Engineer: The target is a nucleotidyltransferase family protein from Solirubrobacter: MTTSDAPSPADLPSQRGEIWNDTDAIARHRAMTPSQRLTLAIEVSRAALLFARAGGAVDVASTFDPAGLVAALKEACVDYVIVGGLAGAAHGVVRASADIDLVPSPSETLAALSSLGAAYADDVIRTRWGDVHFQRGLSYLQLRDNALAVRLGDANAAVCSLADFRSMKLALARPRDLIDLAELDELHAAST

The starting minibinder is: MEKYKELMISYIDYNLEKGIIQEVDIEMVLESFEDVLIKFNPNEEEVKRAIEEAREELKEKRRQ

Predicted complex (target, then binder):
């Protein structure tokens, strides 16, 4: 490994392996649409949850179907914005999620949403489409006003904007959040 | 623990063959598996070891 794929700023985390460097993955994910990225992340999420169950975990949702959830929310006229891991995936941080994070409109109470499944934990409802984690402390109106429509199955999912996603990660500022922000910056900077 | 490694390698090999993932996706897939499995496995070190073993086995297999 003495070629141009040797040490670059993007390859400083050598634990990722030199054969599968981040530059090539970023180029691939940059070429994908938000819908394609989200679909890939959902597929990997399903596999990860399957493995968790196969390993004996008992508190793992048996399904992960954000497309089905989005369709059901549309039919129920429930307003929401997808945030968290799936929003990150749509914008280029392609990664599995164990649940579906969303911010419901304030006019949509948890009681109305709980008709979709059983309360599993604080802010989490276990639905037939997977675990839905309702995020608190975020401004629905700002998220909605900036949200993107991302094709998911036969419906369009409302997904938070890149700017709002970045703001949420910066507010958390955990080590993983900073890594995600760096990947996101690299992916979007090179697209110019 | 050997179970996680074998499942992950089988999944990755199958989806590479089907074209659902590409070789450049393997690291993202392994990190995704680690992130999710740690949430549900109290022994975080066992998960990380299985991921690293799977990574190394896949590197050797794919290098040839």
């Amino acid at each position: 490994m003495t070629t141009s794929d040797a040490p670059s700023p993007a390859d400083l985390p050598s634990q990722r392996g030199e054969i599968w460097n981040d530059t090539d993955a970023i180029a691939r994910h940059r070429a994908m649409t938000p819908s394609q990225r989200l679909t890939l992340a959902i597929e990997v999420s399903r596999a990860a949850l399957l493995f968790a169950r196969a390993g004996g975990a008992v508190d793992v949702a048996s399904t992960f179907d954000p497309a089905g959830l989005v369709a059901a929310l549309k039919e129920a006229c429930v307003d929401y914005v997808i945030v968290g891991g799936l929003a990150g995936a749509a914008h280029g941080v392609v990664r599995a999620s164990a649940d579906i994070d969303l911010v419901p409109s304030p006019s949509e109470t948890l009681a109305a949403l709980s008709s979709l499944g059983a309360a599993y934990a604080d802010d989490v409802i276990r639905t037939r489409w997977g675990d839905v984690h309702f995020q608190r402390g975020l401004s629905y109106l700002q998220l909605r006003d900036n949200a993107l429509a991302v094709r998911l199955g036969d419906a369009n999912a409302a997904v938070c904007s890149l700017a709002d996603f970045r703001s949420m990660k910066l507010a958390l500022a955990r080590p993983r959040d900073l890594i995600d922000l760096a990947e996101l910056d690299e992916l979007h900077a090179a697209s110019t | 623990m050997e179970k996680y490694k074998e499942l992950m390698i089988s999944y990755i090999d199958y989806n590479l063959e089907k074209g659902i993932i590409q070789e450049v996706d393997i690291e993202m897939v392994l990190e995704s598996f680690e992130d999710v499995l740690i949430k549900f496995n109290p022994n975080e070190e066992e998960v990380k070891r299985a991921i690293e073993e799977a990574r190394e086995e896949l590197k050797e297999k794919r290098r040839q």

Analyst: Every structure and outcome here comes from computational prediction, with nothing measured in a lab.

Engineer: Phe40, in the binder's second helix, rests against target Leu49, Ala52, Ala57, Asp59, Val60 and Ala98. Can I order Phe40Tyr without worrying about losing binding?

Analyst: Yes, predicted binding holds steady. Tyrosine keeps target Leu49, Ala52, Val60 and Ala98 but leaves Ala57 and Asp59, while binder Glu31 loses its salt bridge to target Arg95. The ring probably preserves the packing that matters. The starting design remains the baseline.

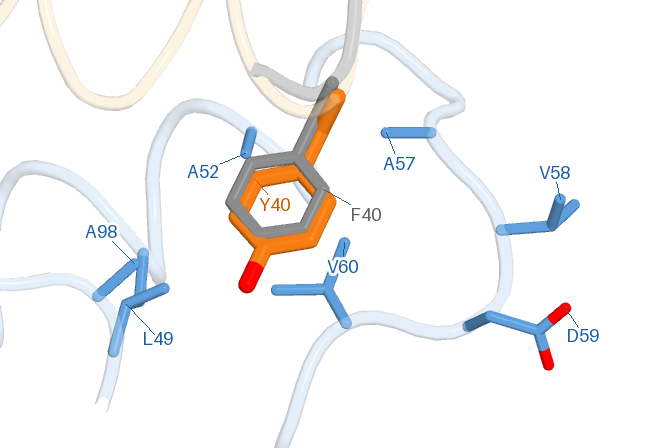
Phe40Tyr, with the old side chain gray, the new one orange, and target residues including Leu49, Ala52, Val60 and Ala98 blue. Here and below, any dashes link polar atoms that lie close in one sampled model; the text counts only contacts that most of the models share.

Engineer: Does Phe40Arg, at that same patch, make the association less stable?

Analyst: Yes, the modelled association is less stable. Arginine reaches only target Ala52 and Val60. A flexible, charged chain likely suits this mostly nonpolar surface poorly.

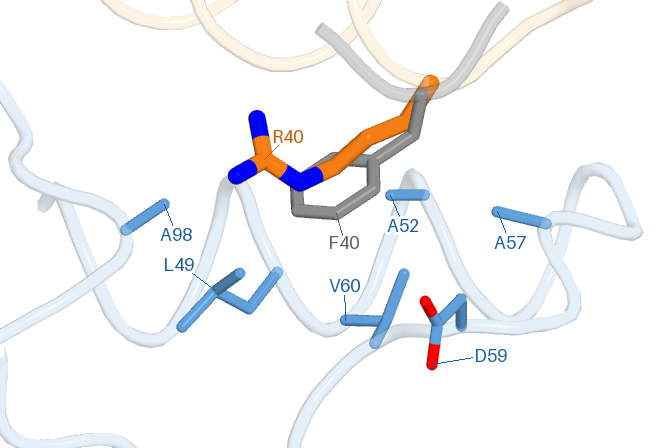
Phe40Arg beside target Leu49, Ala52, Val60 and Ala98.

Engineer: Lys3, in the binder's first helix, touches target Ala54 and hydrogen-bonds to its backbone. Say whether Lys3Phe raises binding.

Analyst: It doesn't; predicted binding is flat. Phenylalanine gives up the hydrogen bond and lies against target Ala54 and Gly55. Either that packing compensates or the bond contributes little. Lys3 stays.

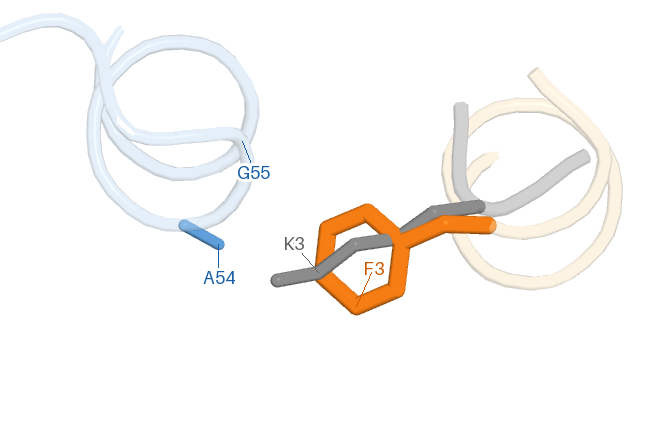
Lys3Phe beside target Ala54 and Gly55.

Engineer: I'm considering Phe40Leu, replacing the ring that spans the target patch around Leu49, Val60 and Ala98. Does it bind better or worse than the baseline?

Analyst: Worse; predicted binding drops. Like arginine, leucine meets only target Ala52 and Val60. Since tyrosine is tolerated, the patch seems to need a broad aromatic ring, and hydrophobicity alone falls short. Phe40 stays.

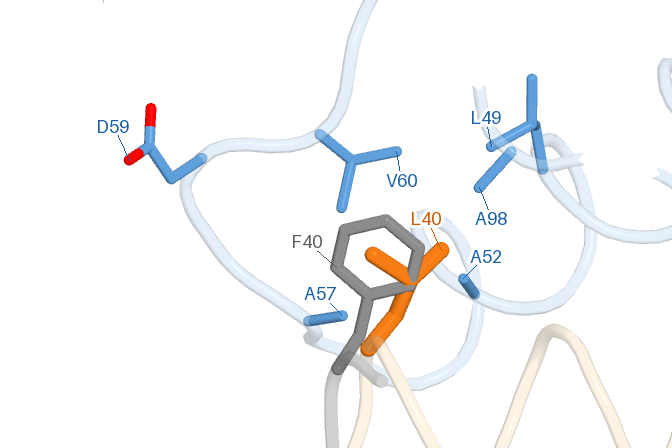
Phe40Leu with target Leu49, Ala52, Val60 and Ala98.

Engineer: Val36, in the binder's second helix, touches target Ala48 and Ala96. Explain whether Val36Ile gains or loses affinity.

Analyst: It gains predicted affinity. Isoleucine keeps those contacts and extends to target Ser97 and Ala98, though binder Phe40 loses touch with target Ala57. The added carbon probably fills space against the target loop while preserving valine's branched shape. This design becomes the baseline.

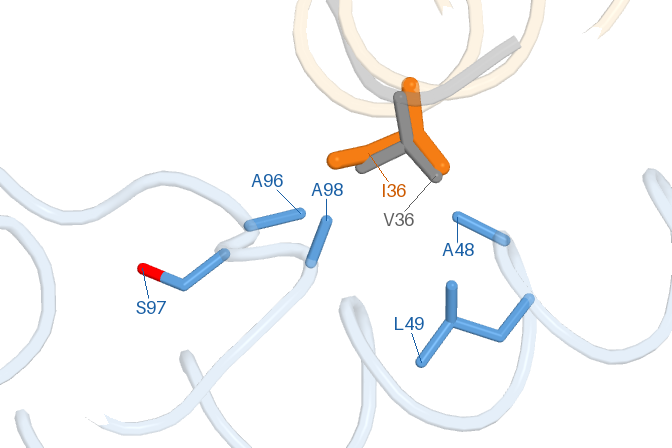
Val36Ile among target Ala48, Leu49, Ala96, Ser97 and Ala98.

Engineer: Tyr11, in the binder's first helix, sits against target Ala47 and Phe51. Can I order Tyr11Met without risking binding?

Analyst: No, binding is expected to drop. Methionine retains those neighbors and adds target Leu50, but other contacts rearrange: binder Phe33 loses target Val44, and binder Ile36 loses target Ser97. A rigid ring may support the surrounding packing better than a flexible chain. The swap is set aside.

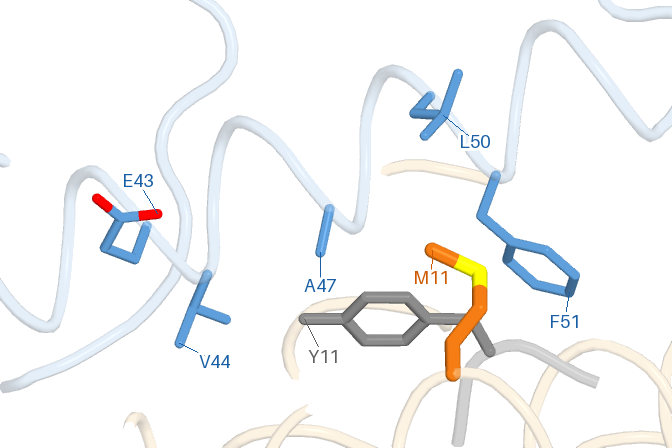
Tyr11Met near target Val44, Ala47, Leu50 and Phe51.

Engineer: Does Tyr11Trp, replacing that same ring on target Ala47 and Phe51, make the association less stable?

Analyst: No, the computed association becomes more stable. Tryptophan keeps those contacts and reaches target Val44, and binder Phe40 regains target Ala57. The larger ring likely covers the target helix's nonpolar face more fully. The baseline now carries Val36Ile + Tyr11Trp.

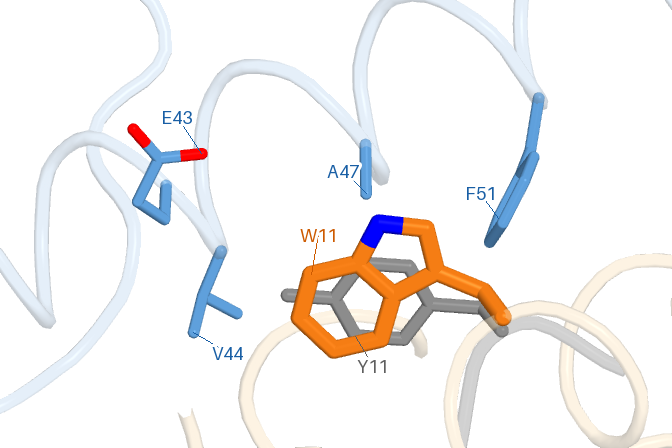
Tyr11Trp near target Glu43, Val44, Ala47 and Phe51.

Engineer: Val29, in the binder's second helix, contacts target Val44. Say whether Val29Asn raises binding.

Analyst: It doesn't; it lowers predicted binding sharply. Asparagine leaves target Val44 and hydrogen-bonds to the backbone of target Val94. The binder shifts position, rearranging its first helix's contacts around target Phe51, Ala54 and Gly55. Burying a polar amide here probably costs more than the new bond repays. Val29 stays.

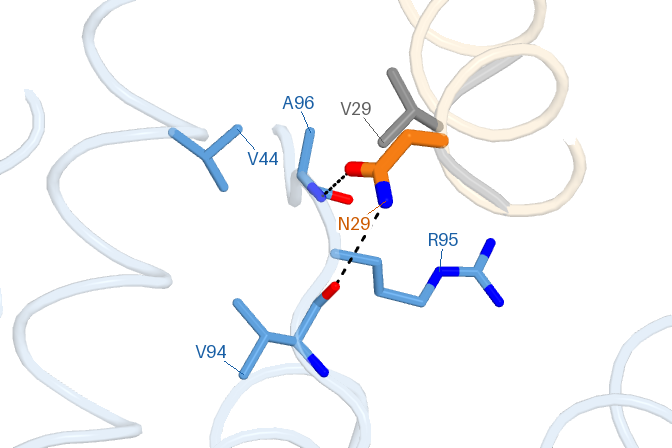
Val29Asn near target Val44, Val94, Arg95 and Ala96, with the old binder overlaid on the new pose.

Engineer: Met8, in the binder's first helix, leans on target Phe51. If I order Met8Phe, does it bind better or worse than the baseline?

Analyst: Neither, the prediction is about the same. Phenylalanine also meets just target Phe51, so a ring apparently offers little beyond methionine's nonpolar contact. Met8 stays.

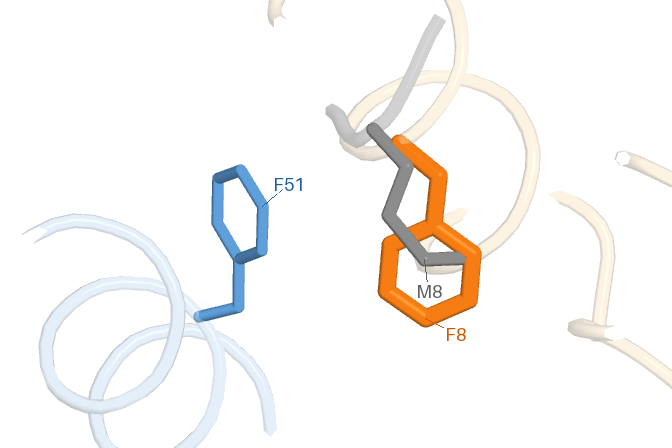
Met8Phe beside target Phe51.

Engineer: Asp25, in the binder's second helix, forms a salt bridge with target Arg28 and a hydrogen bond with target His29. Does Asp25Glu gain or lose affinity?

Analyst: Neither; modelled affinity is conserved. Glutamate keeps both interactions and also rests against target His29, while binder Met28 loses target Leu40. Either chain length seems able to place the negative charge suitably. Asp25 stays.

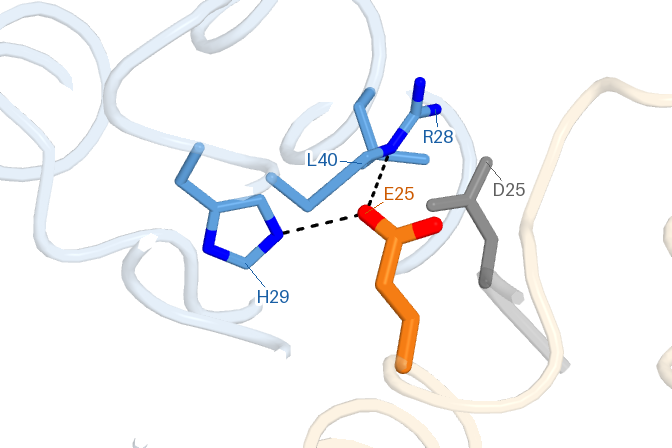
Asp25Glu with target Arg28, His29 and Leu40.

Engineer: In the baseline, Arg55 on the binder's third helix only grazes target Ile19. Can I order Arg55Glu without losing binding?

Analyst: Yes, binding is expected to hold steady. Glutamate just brushes target Trp20. Tolerating a charge reversal suggests that this position is peripheral. The baseline is unchanged.

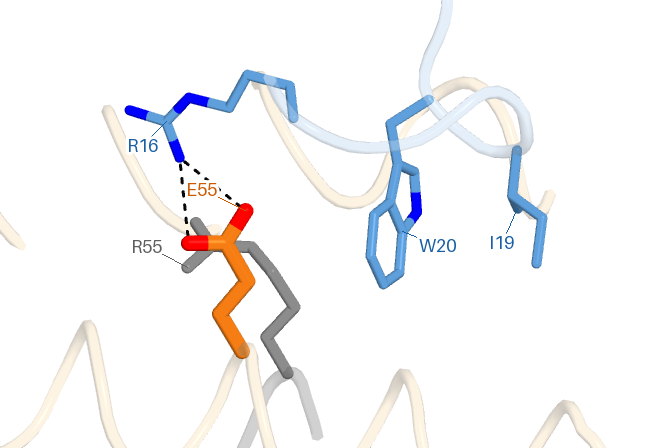
Arg55Glu near target Arg16, Ile19 and Trp20.

Engineer: Gln22, in a binder loop, lies against target Arg28 and hydrogen-bonds to it. Does Gln22Glu destabilize the association?

Analyst: No, predicted stability is about the same. Glutamate makes a salt bridge with target Arg28, but that arginine already pairs with binder Asp25, which may limit the value of another acid. Gln22 stays.

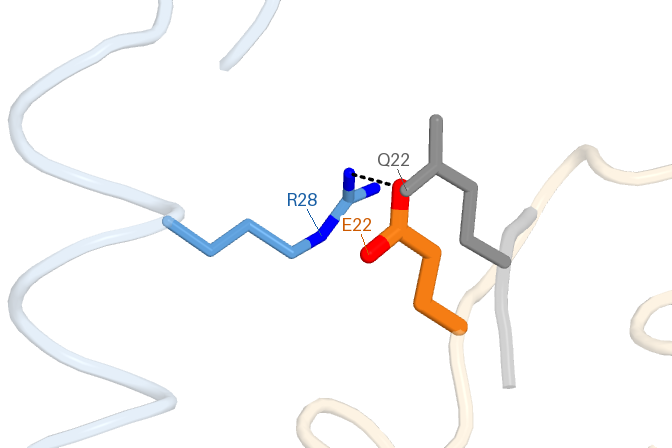
Gln22Glu beside target Arg28.

Engineer: Phe33, in the binder's second helix, covers target Val44, Ala47, Ala48 and Phe51. Say whether Phe33Val raises binding.

Analyst: It doesn't; computed binding falls. Valine keeps target Ala48 and Phe51 but misses Val44 and Ala47, and binder Phe40 loses target Leu49. The smaller side chain likely leaves a gap in the middle of the interface. Phe33 stays.

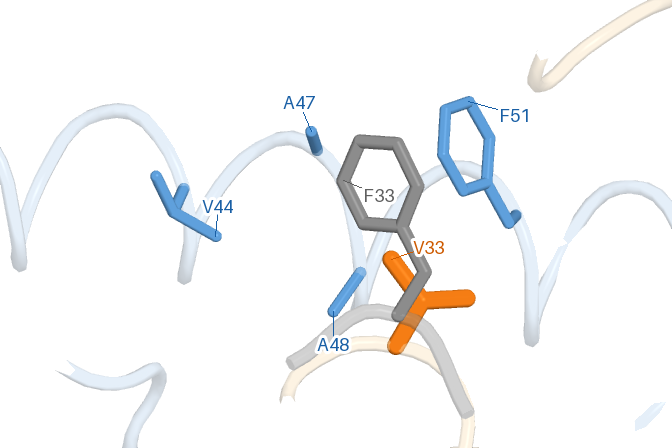
Phe33Val among target Val44, Ala47, Ala48 and Phe51.

Engineer: I'm weighing Gln22Met, replacing the amide that hydrogen-bonds to target Arg28. Is binding better or worse than the baseline?

Analyst: Neither, predicted binding is similar. Methionine lies along target Arg28 without any polar bond. With glutamine, glutamate and methionine faring alike, such a bond seems dispensable here. The swap isn't carried forward.

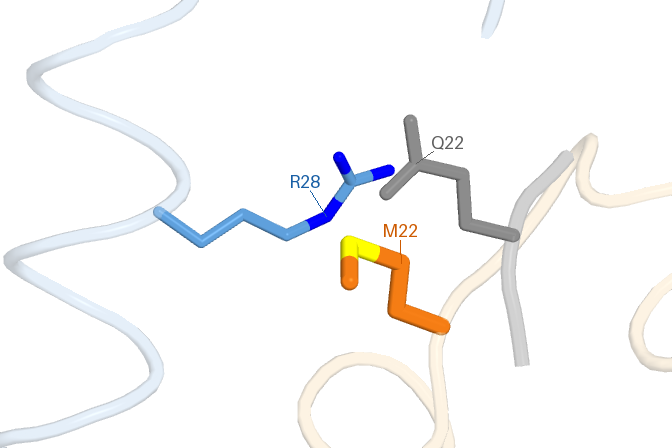
Gln22Met beside target Arg28.

Engineer: Returning to binder Arg55 and its glancing contact with target Ile19, explain whether Arg55Met gains or loses affinity.

Analyst: Neither; predicted affinity is conserved. Methionine settles against target Trp20, but this contact probably lies too near the edge to matter much. Arg55 stays.

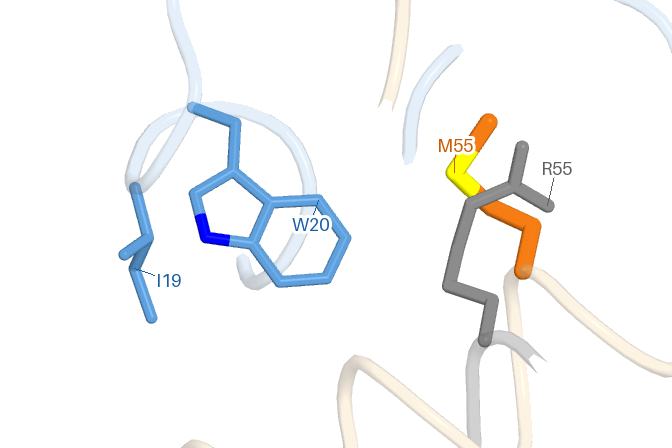
Arg55Met near target Ile19 and Trp20.

Engineer: Which design comes out best overall?

Analyst: Val36Ile + Tyr11Trp, which is predicted to bind far better than the start and has a confidently modelled interface: MEKYKELMISWIDYNLEKGIIQEVDIEMVLESFEDILIKFNPNEEEVKRAIEEAREELKEKRRQ

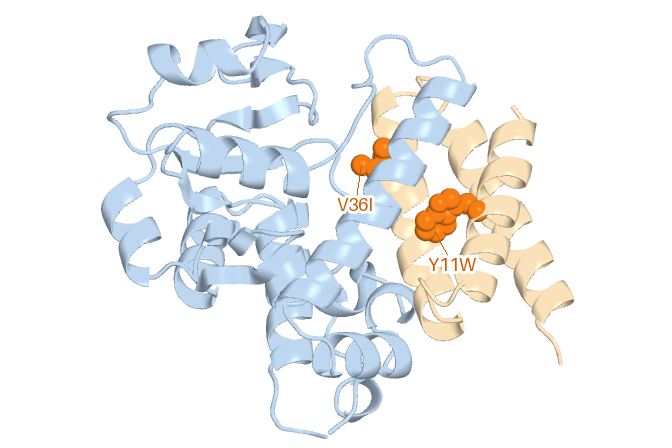
The final complex, with the target pale blue, the binder pale orange, and binder Trp11 and Ile36 as orange spheres.

Engineer: What does this target want from a binder?

Analyst: The predictions favor close nonpolar packing along the target helix from Val44 to Ala52 and the loops around Val60 and Ala96. On the binder, that means tryptophan at 11, phenylalanine at 33, isoleucine at 36, an aromatic ring at 40 and nonpolar valine at 29. Either acid at binder position 25 pairs with target Arg28 and His29. The best design also hydrogen-bonds binder Ser32 to the backbone of target Ala96 and pairs binder Asp35 with target Arg176, though no swap tests those positions.

Binder positions 3, 8, 22 and 55 accept the swaps tried without predicted gain. The predictions argue against removing the rings at 11, 33 or 40, and most strongly against polar asparagine at 29, even though it makes a new hydrogen bond.